The surface this binder covered is a patchwork of helix, loop and strand, with small hydrophobic side chains lying among charged ones and stretches of backbone open to hydrogen bonding. It belongs to a bacterial VOC domain-containing protein, and the design set against it was a helical minibinder of 94 residues.

The target sequence: MTNCLALVTFLTDDYDKAIAWFQTALGFVLLEDSDMGGGKRWVRMAPYPKSETAFLIAKAIGNQADSIGRQAGGRVGHFLFTDDFDGMIARMQSASVVFRESPRNEPYGKVVVFEDLHGNPWDLMQPAKT

The starting binder: MSEDERLLEKAKEYRKKIKEAGGDYKKKLAALVSIYESMSPEEKELQAEFKKEFLEARKKGKYSSKSSRSVSEDFGEFFFNKLEKYAKEQLAKQ

Predicted complex (target, then binder):
Amino acid sequence: MTNCLALVTFLTDDYDKAIAWFQTALGFVLLEDSDMGGGKRWVRMAPYPKSETAFLIAKAIGNQADSIGRQAGGRVGHFLFTDDFDGMIARMQSASVVFRESPRNEPYGKVVVFEDLHGNPWDLMQPAKT
Amino acid sequence: MSEDERLLEKAKEYRKKIKEAGGDYKKKLAALVSIYESMSPEEKELQAEFKKEFLEARKKGKYSSKSSRSVSEDFGEFFFNKLEKYAKEQLAKQ
């Protein structure tokens, strides 16, 4: 057995909003949505069906709500790699995704900061070919 | 009909489409996508310009995070309101 980072938490106040946003804006797939009772759901989403790592969409409770949209304290907390930078931007623009800057060409690739549904900043990156 | 009158009517049409989605977030997202795909190049240019103003308003605390509204909902509302206001201002100059 090889160790794997299986799930990364995404905090939300609305499971269905998060699912819809990830599907529409980023084209992620819903892997699982199971009722756990008591208003809790086990919701996994990923860029594609066999992704090694997935998001666990988790409904914030108590003081966790203060972290919605600020999971990395205002810094970029997620990095989405793509082989179709312009196509991903066009998709996100159609869903009214807010980009914090104009796209940049860096030695390591193309990059632009965008916001998810809650305002967490992400990098969209197309790595430079080696 | 003048270009500014047409723009005013488009702004009202966009707001109507969003209102028709009601509280259904999936329908609201679909409406935003449909609106964007139907926008002219000039309207998309205006949206890009107004985005700068939206970002500045957020830096000043408008559209604070206490609401359960998504960023796309806030920006959509800002854009349609701004587009209508812009069109009215252009018509008033004539």

Every structure and every effect on binding here came from computation, not from an experiment. Target residues are labelled as such, and all others are the binder's.

Round 1 tried V33→I in helix 2, where the valine rested against the target's S94 and A95. Owing to this swap, the predicted complex weakened. Isoleucine kept both contacts and reached the target's T24 as well, so the contacts alone don't explain the loss.

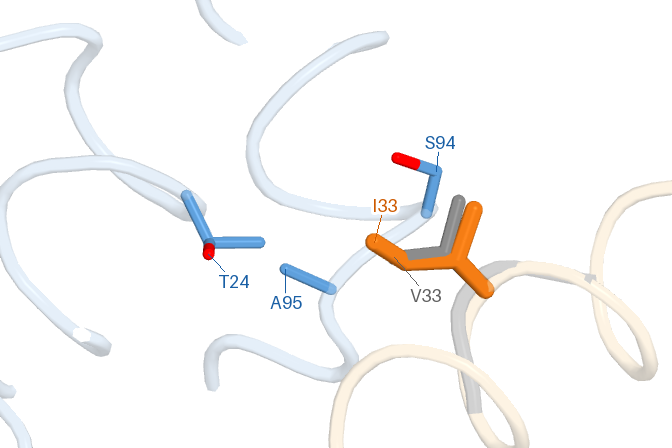
V33→I, with the old side chain in gray, the new one in orange and the target's T24, S94 and A95 in blue. Dashes in these pictures mark polar contacts in a single prediction; the discussion ignores those that don't recur across predictions.

Round 2 made S70→W, at a loop serine lying against the target's L117. This left the modelled hold on the target far looser. Tryptophan touched the target's K17 and L117, and K51 gained a hydrogen bond, but V33 and S72 lost contacts with the target's A95, and F75 with its V98. The bulky ring probably nudged the binder out of its seat.

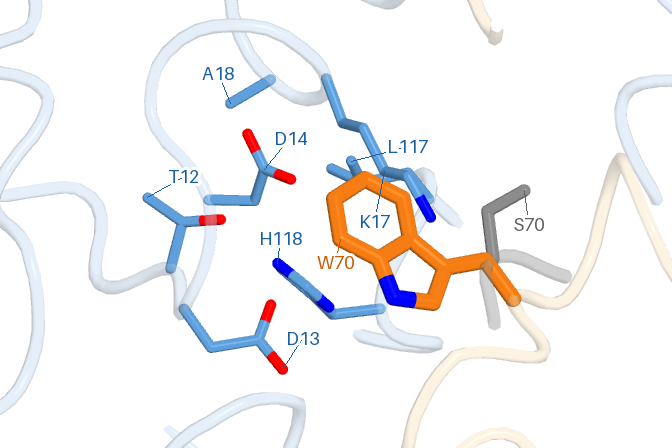
S70→W among the target's D13, K17, L117 and H118.

Round 3 brought E73→R to helix 4, where the glutamate formed a salt bridge with the target's K17. Per the model, binding moved sharply downward. The variant could not be placed reliably on the target, plausibly because an attractive charge pair had become two positive charges.

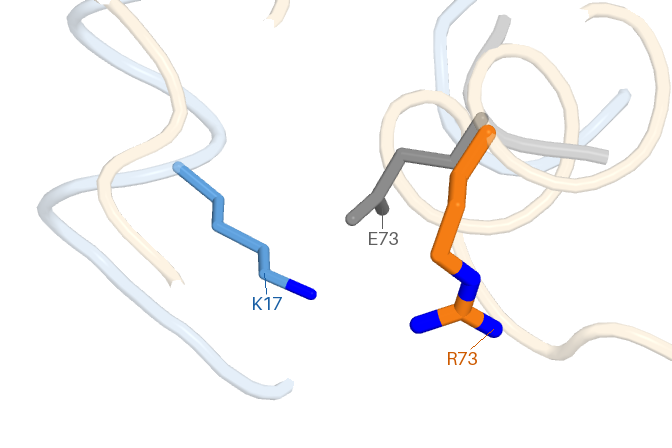
E73→R laid onto the earlier design's pose, beside the target's K17.

Round 4 combined L32→I, Y36→T and L55→F. Y36 hydrogen-bonded to the target's Q93 and leaned on it and its neighbor S94; L32 only grazed the target's S94 and S96, and L55 its V98 and F99. This variant was predicted to be a much weaker binder than the best design so far. It had no dependable pose, and although losing the ring at 36 may have hurt, the three effects can't be separated.

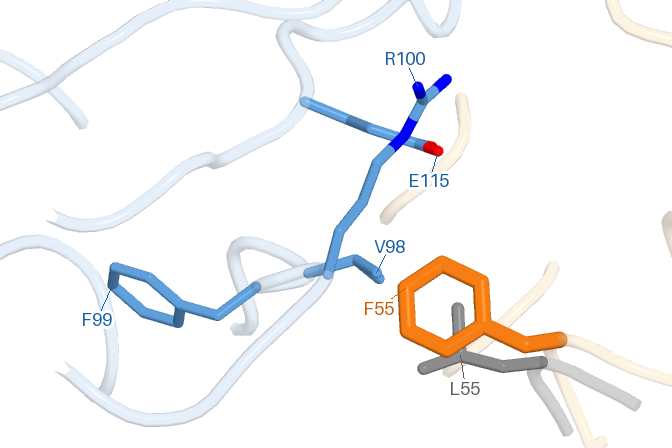
L55→F near the target's V98, F99, R100 and E115.

Round 5 tested V71→E. The valine, in helix 4, sat against the target's V98 and shared a backbone hydrogen bond with its L117. In predicted binding, the advantage went to the best design so far. Glutamate kept the backbone bond but lost the contact with the target's V98 and came close to its E115, where like charges probably repelled.

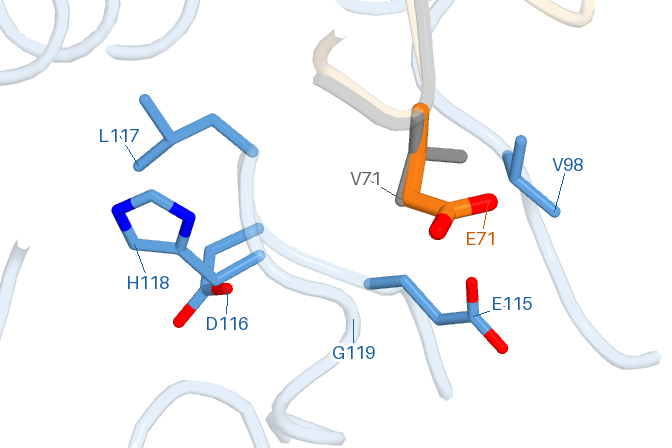
V71→E with the target's V98, E115 and L117.

Round 6 tried L55→Y, at the helix 3 leucine that skimmed the target's V98 and F99. If I had to sum up the prediction in a word, it'd be worse. Tyrosine reached the target's R100 and K51 picked up a hydrogen bond, but F75 came away from the target's V98. The larger ring may have disturbed more useful packing than it added.

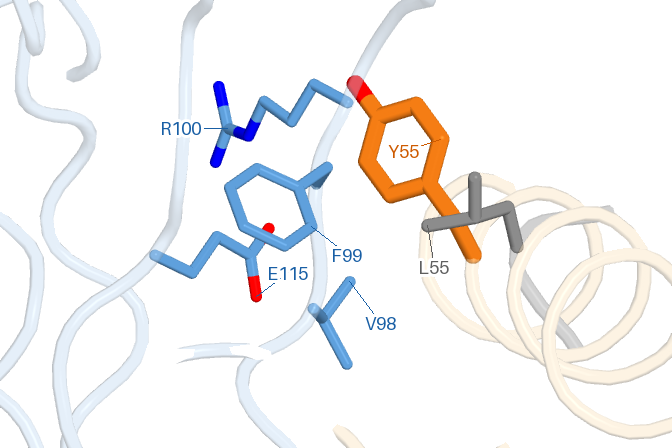
L55→Y alongside the target's V98, F99 and R100.

Round 7 grouped K10→H, F54→Y and R69→W. K10, in helix 1, had no lasting target contact; F54, in helix 3, lay on the target's V98; and R69, in the loop, brushed the target's K17. With these swaps, the computed complex weakened greatly. No trustworthy pose emerged, leaving no contacts to show which swap was responsible.

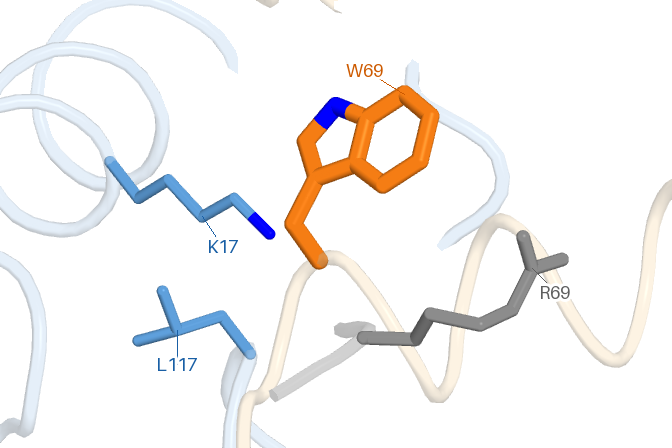
R69→W laid onto the earlier design's pose, near the target's K17 and L117.

Round 8 made Y25→D, L29→R and E73→Q. In helix 2, Y25 covered the target's K17 and A20, and L29 met the same alanine, while E73 supplied its salt bridge. The trio left the expected hold far looser, with no settled placement. Putting charges at two packing positions and neutralizing the glutamate could each have contributed.

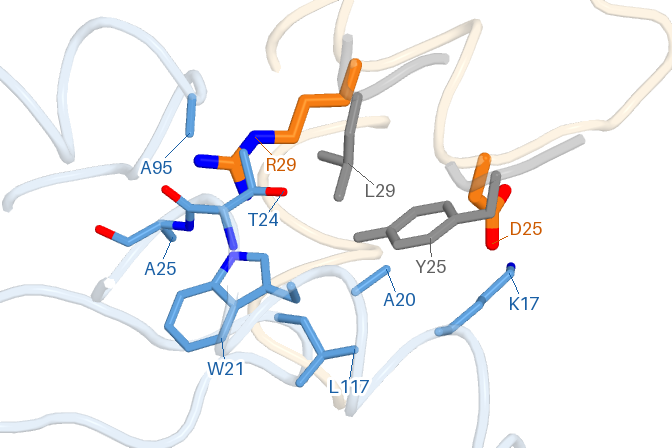
Y25→D and L29→R laid onto the earlier design's pose, facing the target's K17, A20, W21 and T24.

Round 9 tested E73→M, exchanging the partner of the target's K17 for an uncharged chain of similar length. Per the model, binding fell steeply, and the pose became uncertain. Methionine brings no repulsion, so simply losing the salt bridge seems enough to explain both this result and the arginine's.

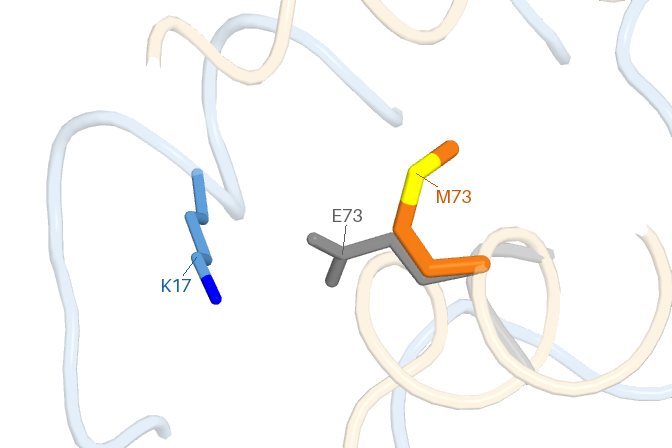
E73→M laid onto the earlier design's pose, next to the target's K17.

Round 10 tried R58→I in helix 3. The arginine made a salt bridge with the target's E115 while sitting near its like-charged R100. The variant was a far weaker predicted binder, with no reliable docked arrangement. The bridge was apparently worth more than any relief from repulsion.

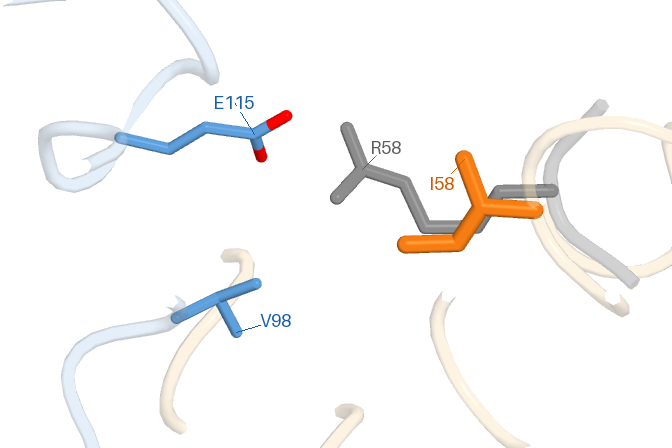
R58→I by the target's V98 and E115.

Round 11 combined Y36→F, R69→W and E73→D, changing the ring on the target's Q93 and S94, the arginine that brushed its K17, and the glutamate paired with that lysine. The predicted advantage lay heavily with the best design so far. F36 kept its packing and W69 met the target's H118, but D73 made no steady contact and S70 left the target's L117. Aspartate, one carbon shorter, may not have reached the lysine, though it wasn't tested alone.

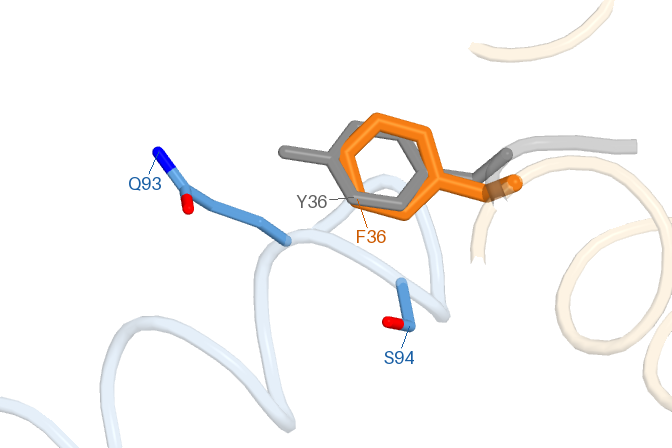
Y36→F against the target's Q93 and S94.

Round 12 made R58→N, S72→T and F75→Q. R58 paired with the target's E115. In helix 4, S72 hydrogen-bonded to the target's backbone at A95 and S96, and F75 covered the target's S96 and V98. My word for this prediction would be worse, and by a long way. The pose was unresolved, which fits losing a salt bridge and an aromatic contact together without singling out either.

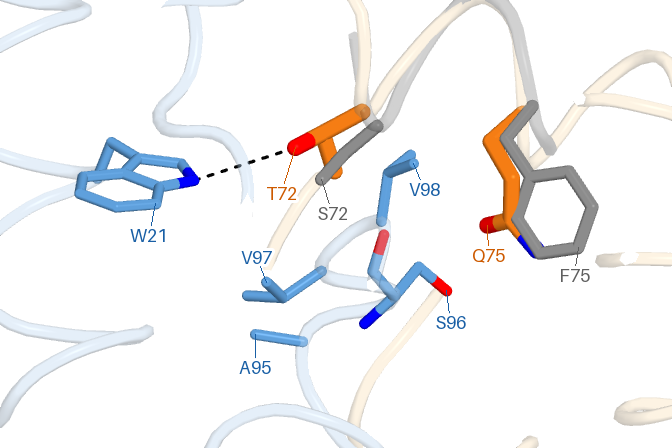
S72→T and F75→Q with the target's W21, A95, S96 and V98.

Round 13 altered helix 2 with Y25→M, K26→R and V33→L. Y25 and K26 both touched the target's A20, Y25 also met its K17, and V33 lay on its S94 and A95. Owing to these swaps, the modelled complex weakened severely and had no convincing pose. This face may be sensitive to side-chain shape, but there were no contacts to confirm it.

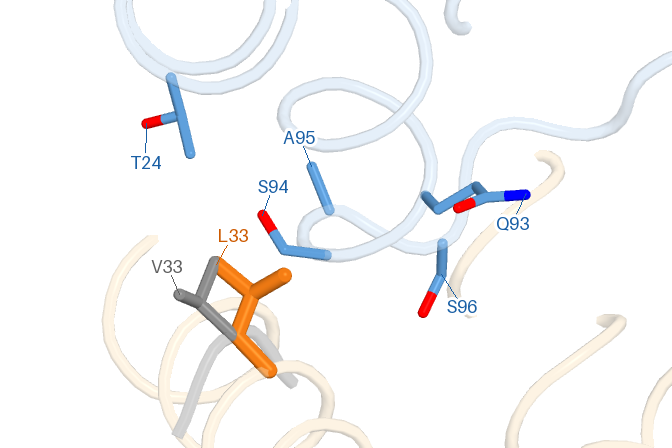
V33→L laid onto the earlier design's pose, near the target's T24, S94 and A95.

Round 14 took Y36→F alone, removing the hydroxyl from the tyrosine that hydrogen-bonded to the target's Q93. This left the predicted hold tighter, and the variant replaced the starting sequence as the best design so far. The ring still lay on the target's Q93 and S94. In helix 3, Q47 now bonded to the backbone of the target's Q93, while K51 touched its F99 and bonded to the backbone of its E101. Dropping the hydroxyl may have let that helix settle closer. It also suggests that the trouble in round 11 came from one or both of the other swaps.

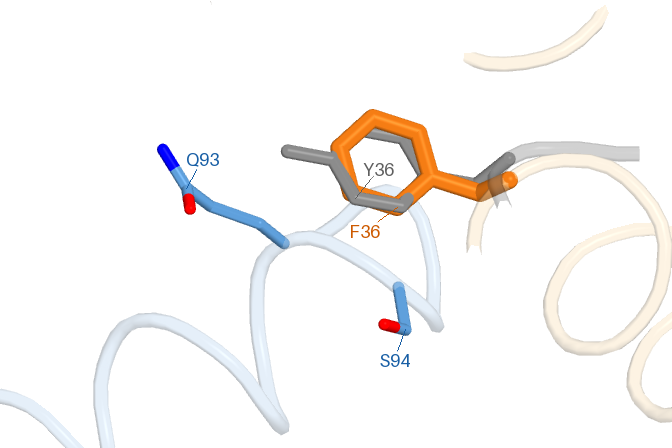
Y36→F beside the target's Q93 and S94.

Round 15 kept F36 and added L32→R, Q47→Y and F54→Y. L32 grazed the target's S94 and S96, Q47 had its new bond to the target's Q93, and F54 rested on the target's V98. Per the model, binding moved upward, and all three were carried forward. Y47 lay against the target's Q93 and F99 and hydrogen-bonded to its backbone at V97 and F99, while R32 and Y54 touched what their predecessors had. Elsewhere L29 reached the target's A95, and V33, K51 and S72 lost hydrogen bonds. Tyrosine's ability to both pack and bond makes Y47 a tempting explanation, but no variant isolated it.

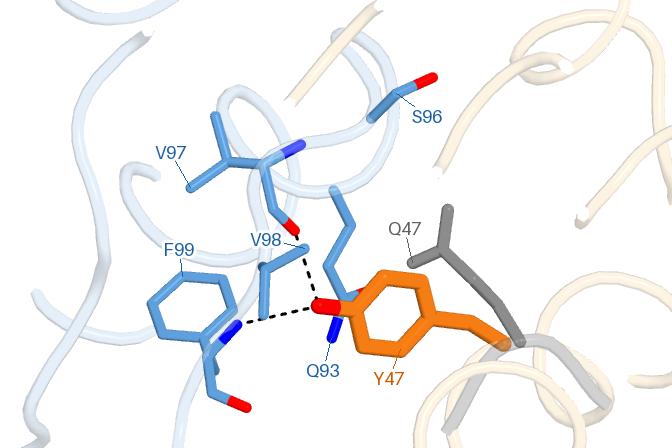
Q47→Y along the target's Q93, V97 and F99.

Round 16 introduced K10→H, K51→N and A57→E. Only K51 had steady target contacts, touching the target's F99 and bonding to its backbone. This variant was a stronger predicted binder and became the best design so far. N51 preserved both interactions, while H10 and E57 made no lasting contact. R32 gained a hydrogen bond to the target's S96 and L55 met its R100, though V33 left the target's A95 and Y47 lost its bond to the target's F99. These mixed changes don't clearly explain the gain.

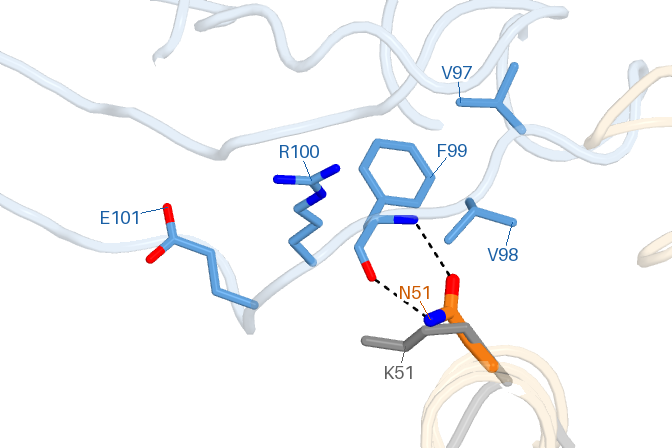
K51→N near the target's V97, F99 and E101.

Round 17 tried N51→S, shortening the residue that both touched and bonded to the target's F99. In computed binding, the advantage went to the best design so far, so N51 stayed. Serine kept the hydrogen bond but lost the packing that both lysine and asparagine had provided, suggesting it was too small.

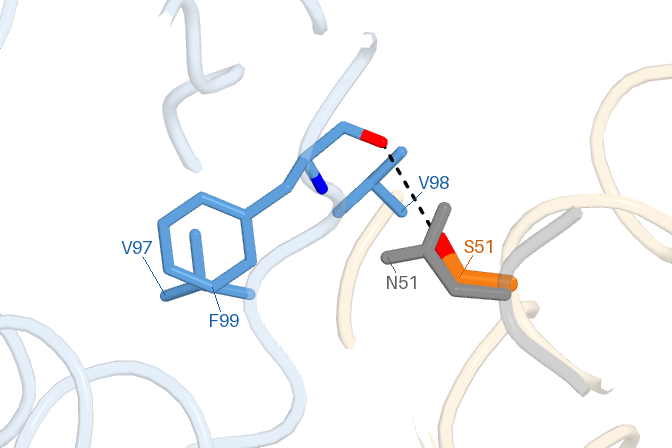
N51→S facing the target's V97, V98 and F99.

The overall best was the design from round 16, predicted to bind far better than the start. It carried K10→H, L32→R, Y36→F, Q47→Y, K51→N, F54→Y and A57→E. Its interface was modelled with confidence and included a salt bridge from the binder's K66 to the target's D66.

Its sequence: MSEDERLLEHAKEYRKKIKEAGGDYKKKLAARVSIFESMSPEEKELYAEFNKEYLEERKKGKYSSKSSRSVSEDFGEFFFNKLEKYAKEQLAKQ

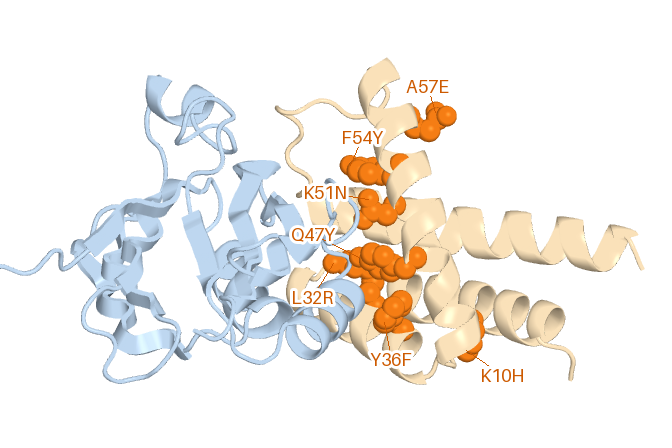
The whole final complex, with the target in pale blue, the binder in pale orange and the side chains that differ from the start as orange spheres.

So what does this target want? The predictions favor two charged anchors: glutamate at 73 for the target's K17, and arginine at 58 for its E115. Every variant that replaced either fared far worse. They also favor hydrophobic cover for the target's V98, supplied by Y54, L55, V71 and F75, with the backbone of V71 bonded to the target's L117.

Along helix 2, the favored design kept Y25, K26 and L29 over the target's A20, a compact valine at 33, and phenylalanine rather than tyrosine at 36. Facing the target's loop from V97 to F99, it used side chains that could both pack and hydrogen-bond to backbone, Y47 and N51, although each arrived alongside other swaps. The predictions argue against a negative charge at 71, against serine at 51, and against extra bulk at 33, 55 or 70, where larger side chains found new contacts yet made for weaker modelled binding.